# Designing a minibinder against a PepSY domain

The surface this binder covers is a patch of β-strands and neighbouring loops on a PepSY domain-containing protein from Paracoccus pantotrophus. It is rich in acidic side chains, with a few hydrophobic ones among them and glycines in and beside the loops.

Target sequence: GGRLLPRAEVRARLHDTQPGRVIEVDLDDEDGMMIYEAELATPDGRLIEVEIDAASGRILALDEEDGD

Starting binder, 93 residues: SKEIRQIYLLLRNGKPVVEKELKKNGDPKKAAKKWILFLKAIIDSPDESIRKKAKKLLKEVKKPYEDPNLDDSFYEDYKDSYQKLIDEAKKLQ

The two are predicted to dock like this:
Amino acid sequence: GGRLLPRAEVRARLHDTQPGRVIEVDLDDEDGMMIYEAELATPDGRLIEVEIDAASGRILALDEEDGD
Amino acid sequence: SKEIRQIYLLLRNGKPVVEKELKKNGDPKKAAKKWILFLKAIIDSPDESIRKKAKKLLKEVKKPYEDPNLDDSFYEDYKDSYQKLIDEAKKLQ
């Protein structure tokens, strides 16, 4: 199918499952695969970067930033 | 306040993250992108001085981010302004 999850639904799922507040959710095309790229700010001052399959909602990558 | 403490932690943590991208990964485009995200995370700060400075700095970092020939000079141009923002938030927390 060609249906993508709405950005609002992806934002809601992230809000329910990940620590922190959502800063940005962008839809992107990576070699024909539609991906949401999301960034969240945690209460302790870290960024979490999440890539989500826009069709399935599956988390494809999750990366937590620190300077070490 | 709790909000200012969280903003301080974001600012403090942003510096080593950006420096890691520049120094260890050699990726100024990714460094600028991450710096933009840290700044976007604090532009709704309840403190007017922090908010204004963060918005100004965000505007300046976005310009080099769009440059296809970006190198690490953007960091040197703005790192002191960012450090002052860290220090201000630390004092207020």

The binder meets the target with two helices. Helix 1 lies along the target's P43–G45 turn and its tail, which begins at E65. Helix 2 crosses the strands, near target I23, E24, E39 and L47.

Every structure and every change in binding described here comes from computation, with nothing measured. Each candidate is compared with the baseline, the best design up to that point, and all swaps are in the binder.

## L9F

Binder L9, in helix 1, rests against target D44. The first candidate puts phenylalanine there.

Predicted affinity is about the same, and leucine stays. The ring leans on D44 just as leucine does, so the extra bulk apparently finds nothing more to cover.

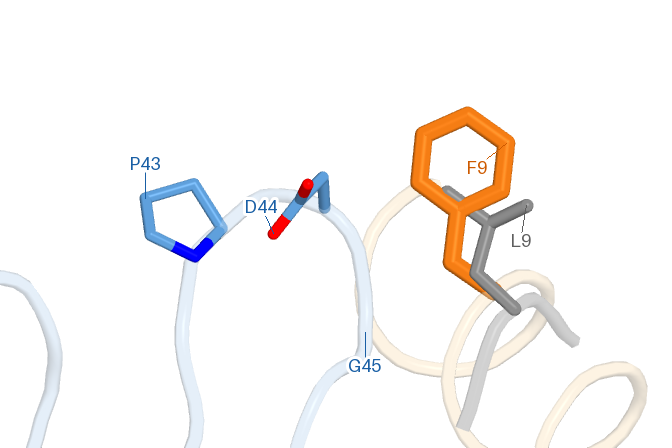
L9F beside target P43, D44 and G45, with the old side chain in gray, the new one in orange and target residues in blue. Each close-up shows one of several predicted models, with close polar atoms joined by dashes; the text counts only contacts that most of the models share.

## L9N

The same leucine, with its contact to target D44, now becomes a small, polar asparagine.

Again predicted affinity hardly moves, and the swap is dropped. N9 still touches D44 and adds a hydrogen bond to the backbone of target P43. Since aliphatic, aromatic and polar side chains fare alike, this position seems to contribute little that is specific.

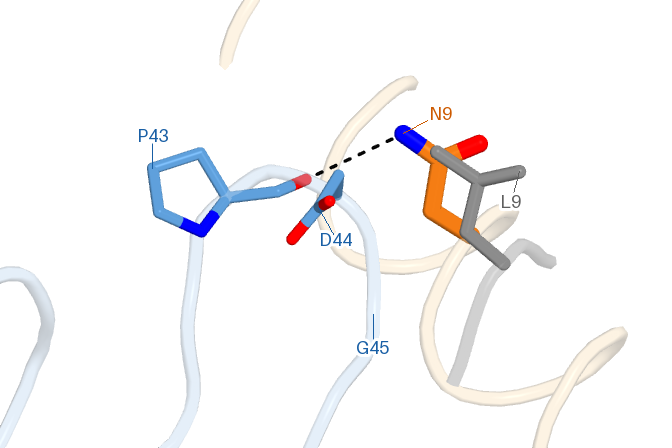
L9N near target P43, D44 and G45.

## P16I

Binder P16 sits in helix 1 against target G67. This candidate replaces it with isoleucine.

The result is no real change in predicted affinity, so proline remains. I16 touches the same glycine. Elsewhere, binder Q6 gains a hydrogen bond to the backbone of target T42, while binder N13 eases away from target G45. Isoleucine usually suits a helix better than proline does, but no benefit shows here.

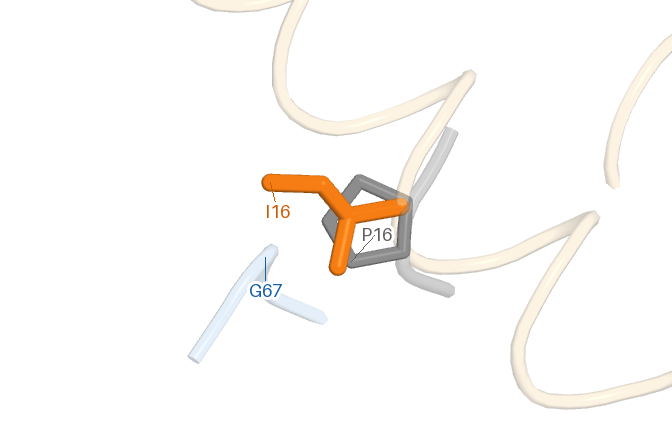
P16I opposite target G67.

## K34Y

In helix 2, binder K34 lies against target E65 and forms a salt bridge with it. The swap is to tyrosine.

Predicted affinity is higher, and K34Y enters the baseline. Y34 contacts target L47, E49 and E65 and hydrogen-bonds to both glutamates. Binder Q6 also bonds to the target's T42 backbone, and binder K20 reaches target G67. Tyrosine probably suits this mixed patch because its ring can cover a leucine while its hydroxyl serves the nearby carboxylates.

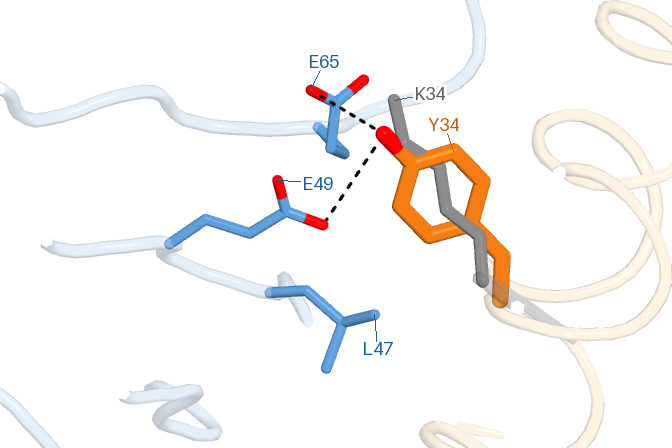
K34Y among target L47, E49 and E65.

## N13Y

Binder N13, in helix 1, hydrogen-bonds to the backbone of target D44 and G45. Here it too becomes tyrosine.

Predicted affinity is far lower, and asparagine is retained. The candidate has no reliably modelled position on the target, so its contacts cannot be read. A short amide fits close against an exposed backbone turn, and a large ring likely loses those bonds and crowds the turn.

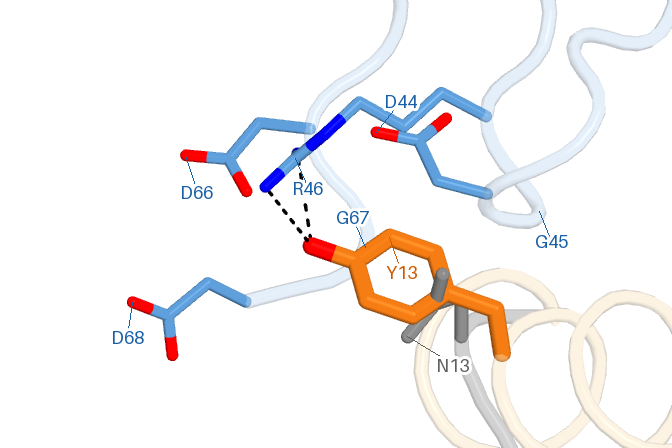
N13Y with target D44, G45, R46 and the D66–D68 tail.

## Y34R and I42E

Two helix 2 residues change together. Binder Y34, which touches target L47, E49 and E65, becomes arginine. Binder I42, which has no consistent contact with the target, becomes glutamate.

The pair gives much lower predicted affinity and is discarded. No dependable complex emerges. Arginine gives up the aromatic ring, although the starting design manages with a positive lysine there. Glutamate may disturb the binder's own fold if I42 is buried. The effects of the two swaps cannot be separated.

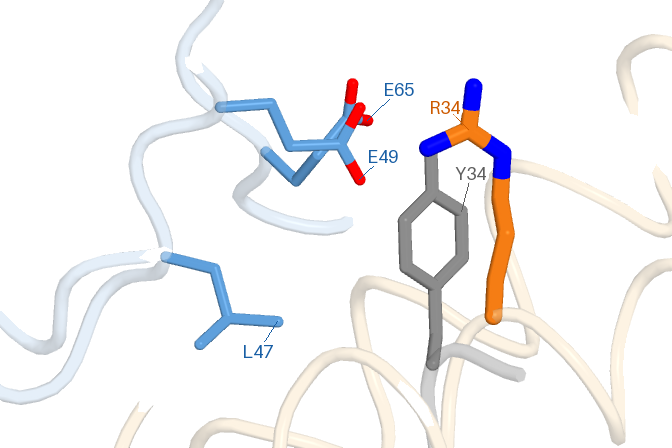
Y34R laid onto the baseline's pose, beside target L47, E49 and E65.

## Q6N

Binder Q6, early in helix 1, touches target P43 and hydrogen-bonds to the backbone of target T42. Asparagine keeps the amide but is one methylene shorter.

This candidate has higher predicted affinity and becomes the baseline. N6 preserves both contacts and adds hydrogen bonds to target R21 and the P43 backbone. The shorter chain plausibly holds the amide where it can meet more partners, with less flexibility to lose.

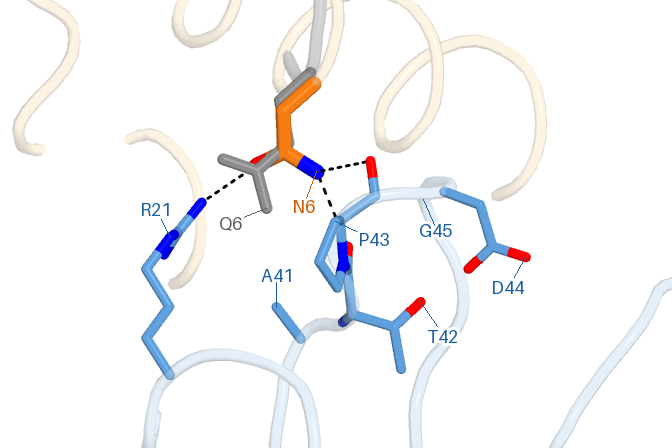
Q6N beside target R21 and the stretch from A41 to G45.

## K40L and A41K

Binder K40 and A41, neighbours in helix 2, both touch target I23. K40 also forms a salt bridge with target E24, and A41 makes a backbone hydrogen bond to target R21. They become leucine and lysine, respectively.

Predicted affinity is far lower, and neither swap is kept. How this candidate would sit on the target is uncertain. Leucine cannot form the salt bridge, and lysine may be too long for the alanine's space, besides bringing positive charge near target R21. Either could be responsible.

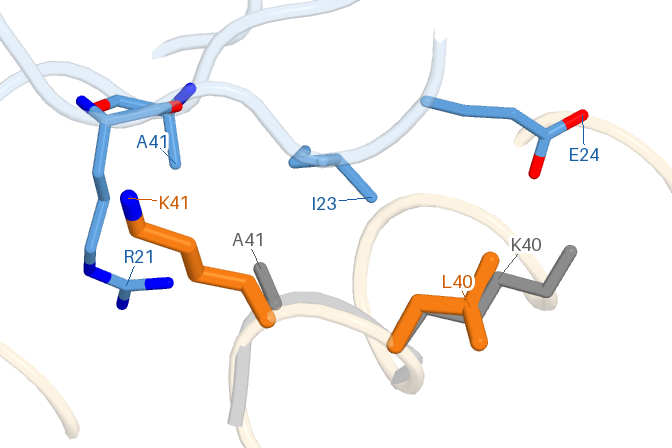
K40L and A41K laid onto the baseline's pose, with target R21, I23, E24 and A41.

## P16K and E21L

Both swaps are in helix 1. Binder P16, against target G67, becomes lysine. Binder E21, whose negative charge lies close to that of target E65, becomes leucine.

Together they yield higher predicted affinity, and both are carried forward. K16 touches G67, and L21 settles against E65. Binder K20 gains a salt bridge and a backbone hydrogen bond with target D66, and binder K30 pairs with target E65. Some contacts lapse: binder Y34's hydrogen bond to E65, N13's packing against target G45 and K40's against target I23.

Removing a repulsion and adding positive charge should both suit the acidic tail, though neither swap can be credited alone.

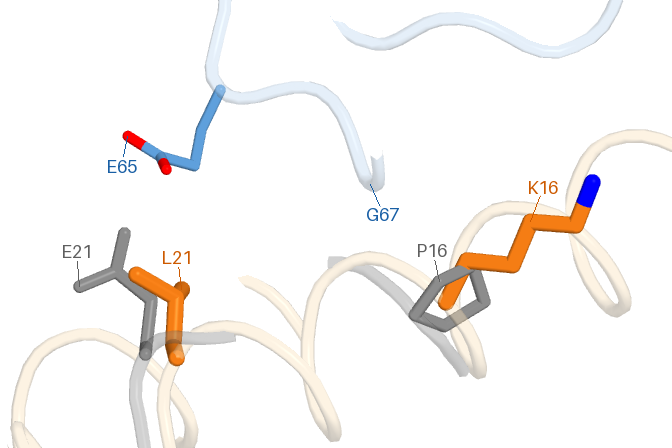
P16K and E21L facing target E65 and G67.

## K40Y

Binder K40 now contacts the target only through its salt bridge with E24. This candidate changes it alone, to tyrosine.

Much lower predicted affinity follows, so lysine stays. The modelling finds no convincing arrangement for the complex. With binder A41 untouched, the loss traces to position 40, probably because a neutral ring cannot replace the charge pair.

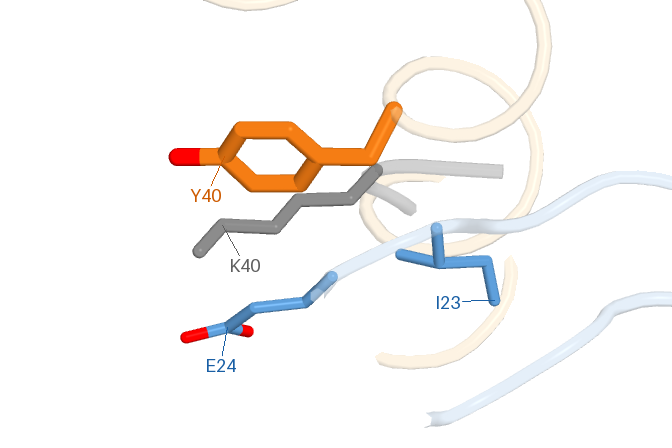
K40Y next to target I23 and E24.

## K16M and K20A

Two helix 1 lysines change. Binder K16, against target G67, becomes methionine. Binder K20 becomes alanine; the lysine forms a salt bridge with target D66, bonds to the backbone of D66 and D68, and touches G67 and D68.

Predicted affinity is far lower, and the baseline stands. Neither new residue keeps a consistent contact. Binder V17 and K30 also lose target E65, and binder K33 loses its salt bridge with target E49. The hold on the tail seems to loosen as a whole. K20A is the likelier cause, since position 16 has tolerated uncharged residues, but this pair does not isolate it.

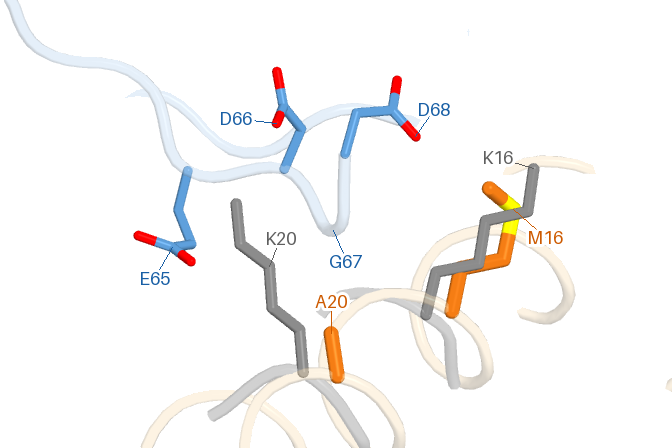
K16M and K20A along target E65, D66, G67 and D68.

## K40P

Binder K40, the partner of target E24, is replaced with proline.

Here predicted affinity is much lower, and the swap is rejected. The binder finds no trustworthy placement. Proline may distort helix 2, but every replacement tried here also removes the positive charge, which points to the salt bridge as the common loss.

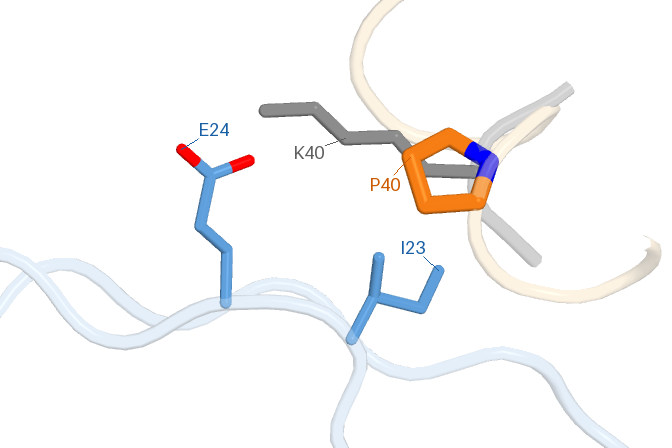
K40P laid onto the baseline's pose, near target I23 and E24.

## E66D

The binder's own E66, in helix 3, makes no lasting contact with the target. It is shortened to aspartate.

Predicted affinity is essentially unchanged, and glutamate is kept. The aspartate also stays clear of the target, as expected for a conservative swap outside the interface. Binder N13 regains its packing against target G45, with no evident benefit.

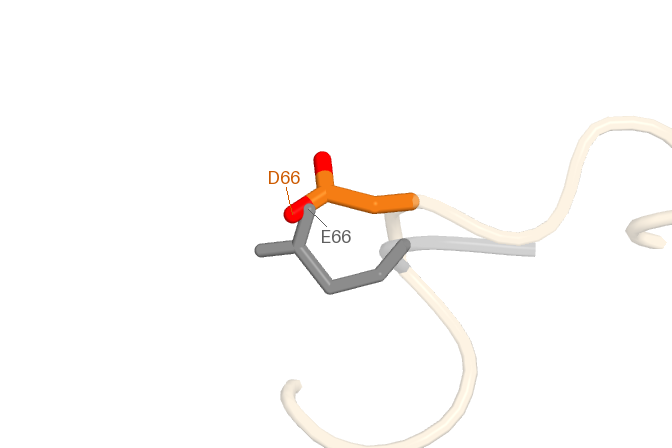
Binder E66D, with no target residue close enough to draw.

## R5K

Binder R5 is in helix 1 but has no regular target partner. Lysine preserves its charge.

The candidate matches the baseline in predicted affinity and is not adopted. K5 finds no partner either. Binder N13 again touches target G45, a contact that seems to come and go with little consequence.

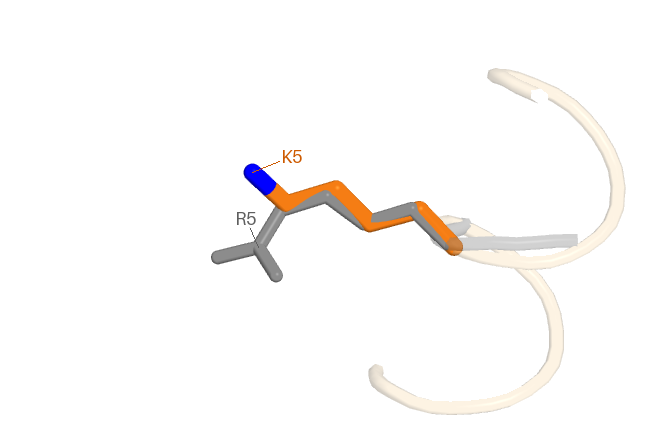
R5K, with no target residue within drawing range.

## K2E

Binder K2, at the start of helix 1, makes no consistent target contact. Glutamate reverses its charge.

Predicted affinity stays about level, and the baseline is unchanged. E2 does not engage the target, so it is probably too distant for repulsion from the acidic surface to matter.

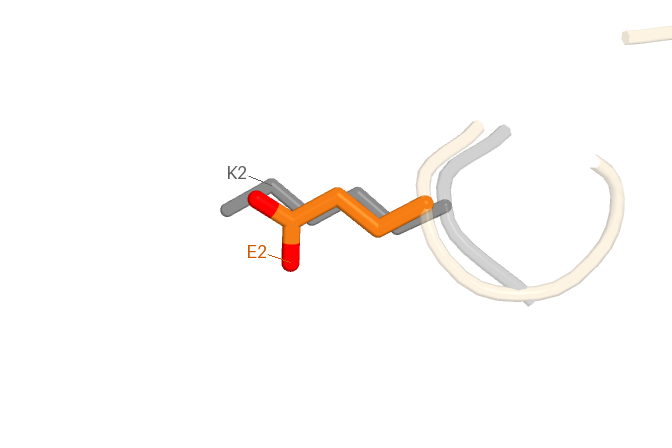
K2E, with no target residue near enough to show.

## K20I

Binder K20 lies along target G67 and D68, bonding to the tail's backbone and pairing with D66. This time it changes alone, to isoleucine.

Predicted affinity is far lower, so lysine is retained. No credible bound structure results. Isoleucine has neither the reach nor the charged amino group of lysine. As with alanine, the likely problem is that nothing replaces those polar bonds to the tail.

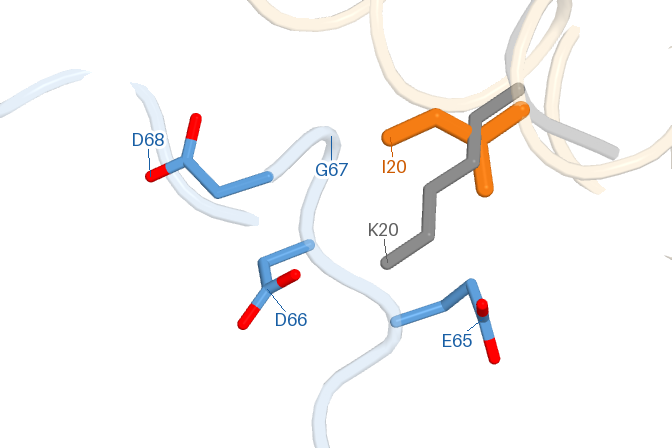
K20I laid onto the baseline's pose, beside target E65, D66, G67 and D68.

## The final design

The best design combines Q6N, P16K, E21L and K34Y. Its predicted affinity is far higher than that of the starting binder, and its interface is modelled with confidence.

Final sequence: SKEIRNIYLLLRNGKKVVEKLLKKNGDPKKAAKYWILFLKAIIDSPDESIRKKAKKLLKEVKKPYEDPNLDDSFYEDYKDSYQKLIDEAKKLQ

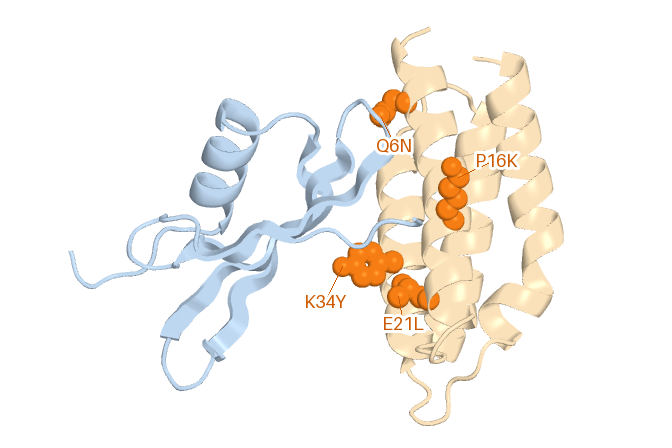
The final complex, with the target in pale blue, the binder in pale orange and the side chains that differ from the start as orange spheres.

## What this target wants from a binder

The predictions favor positive charge placed directly against the target's acidic groups. The clearest cases are binder K20 at target D66 and binder K40 at target E24, supported by binder K30 at E65 and K33 at E49. Near the tail, lysine at binder position 16 and leucine at 21 are favored as a pair.

At the target's T42–G45 turn, the predictions favor short amides, binder N6 and N13, that can hydrogen-bond to backbone. Across the strands they favor tyrosine over lysine at position 34, although in the final model it retains only its packing against target E65. Binder L10, V17, L37, F38 and A41 supply further packing, including cover for target I23 and L47, but none is tested alone.

The changes to avoid, by these predictions, are uncharged residues at binder positions 20 and 40, a bulky ring at 13, and probably an acidic side chain facing target E65. Binder positions 2, 5, 9 and 66 tolerate the swaps tried, with no predicted gain.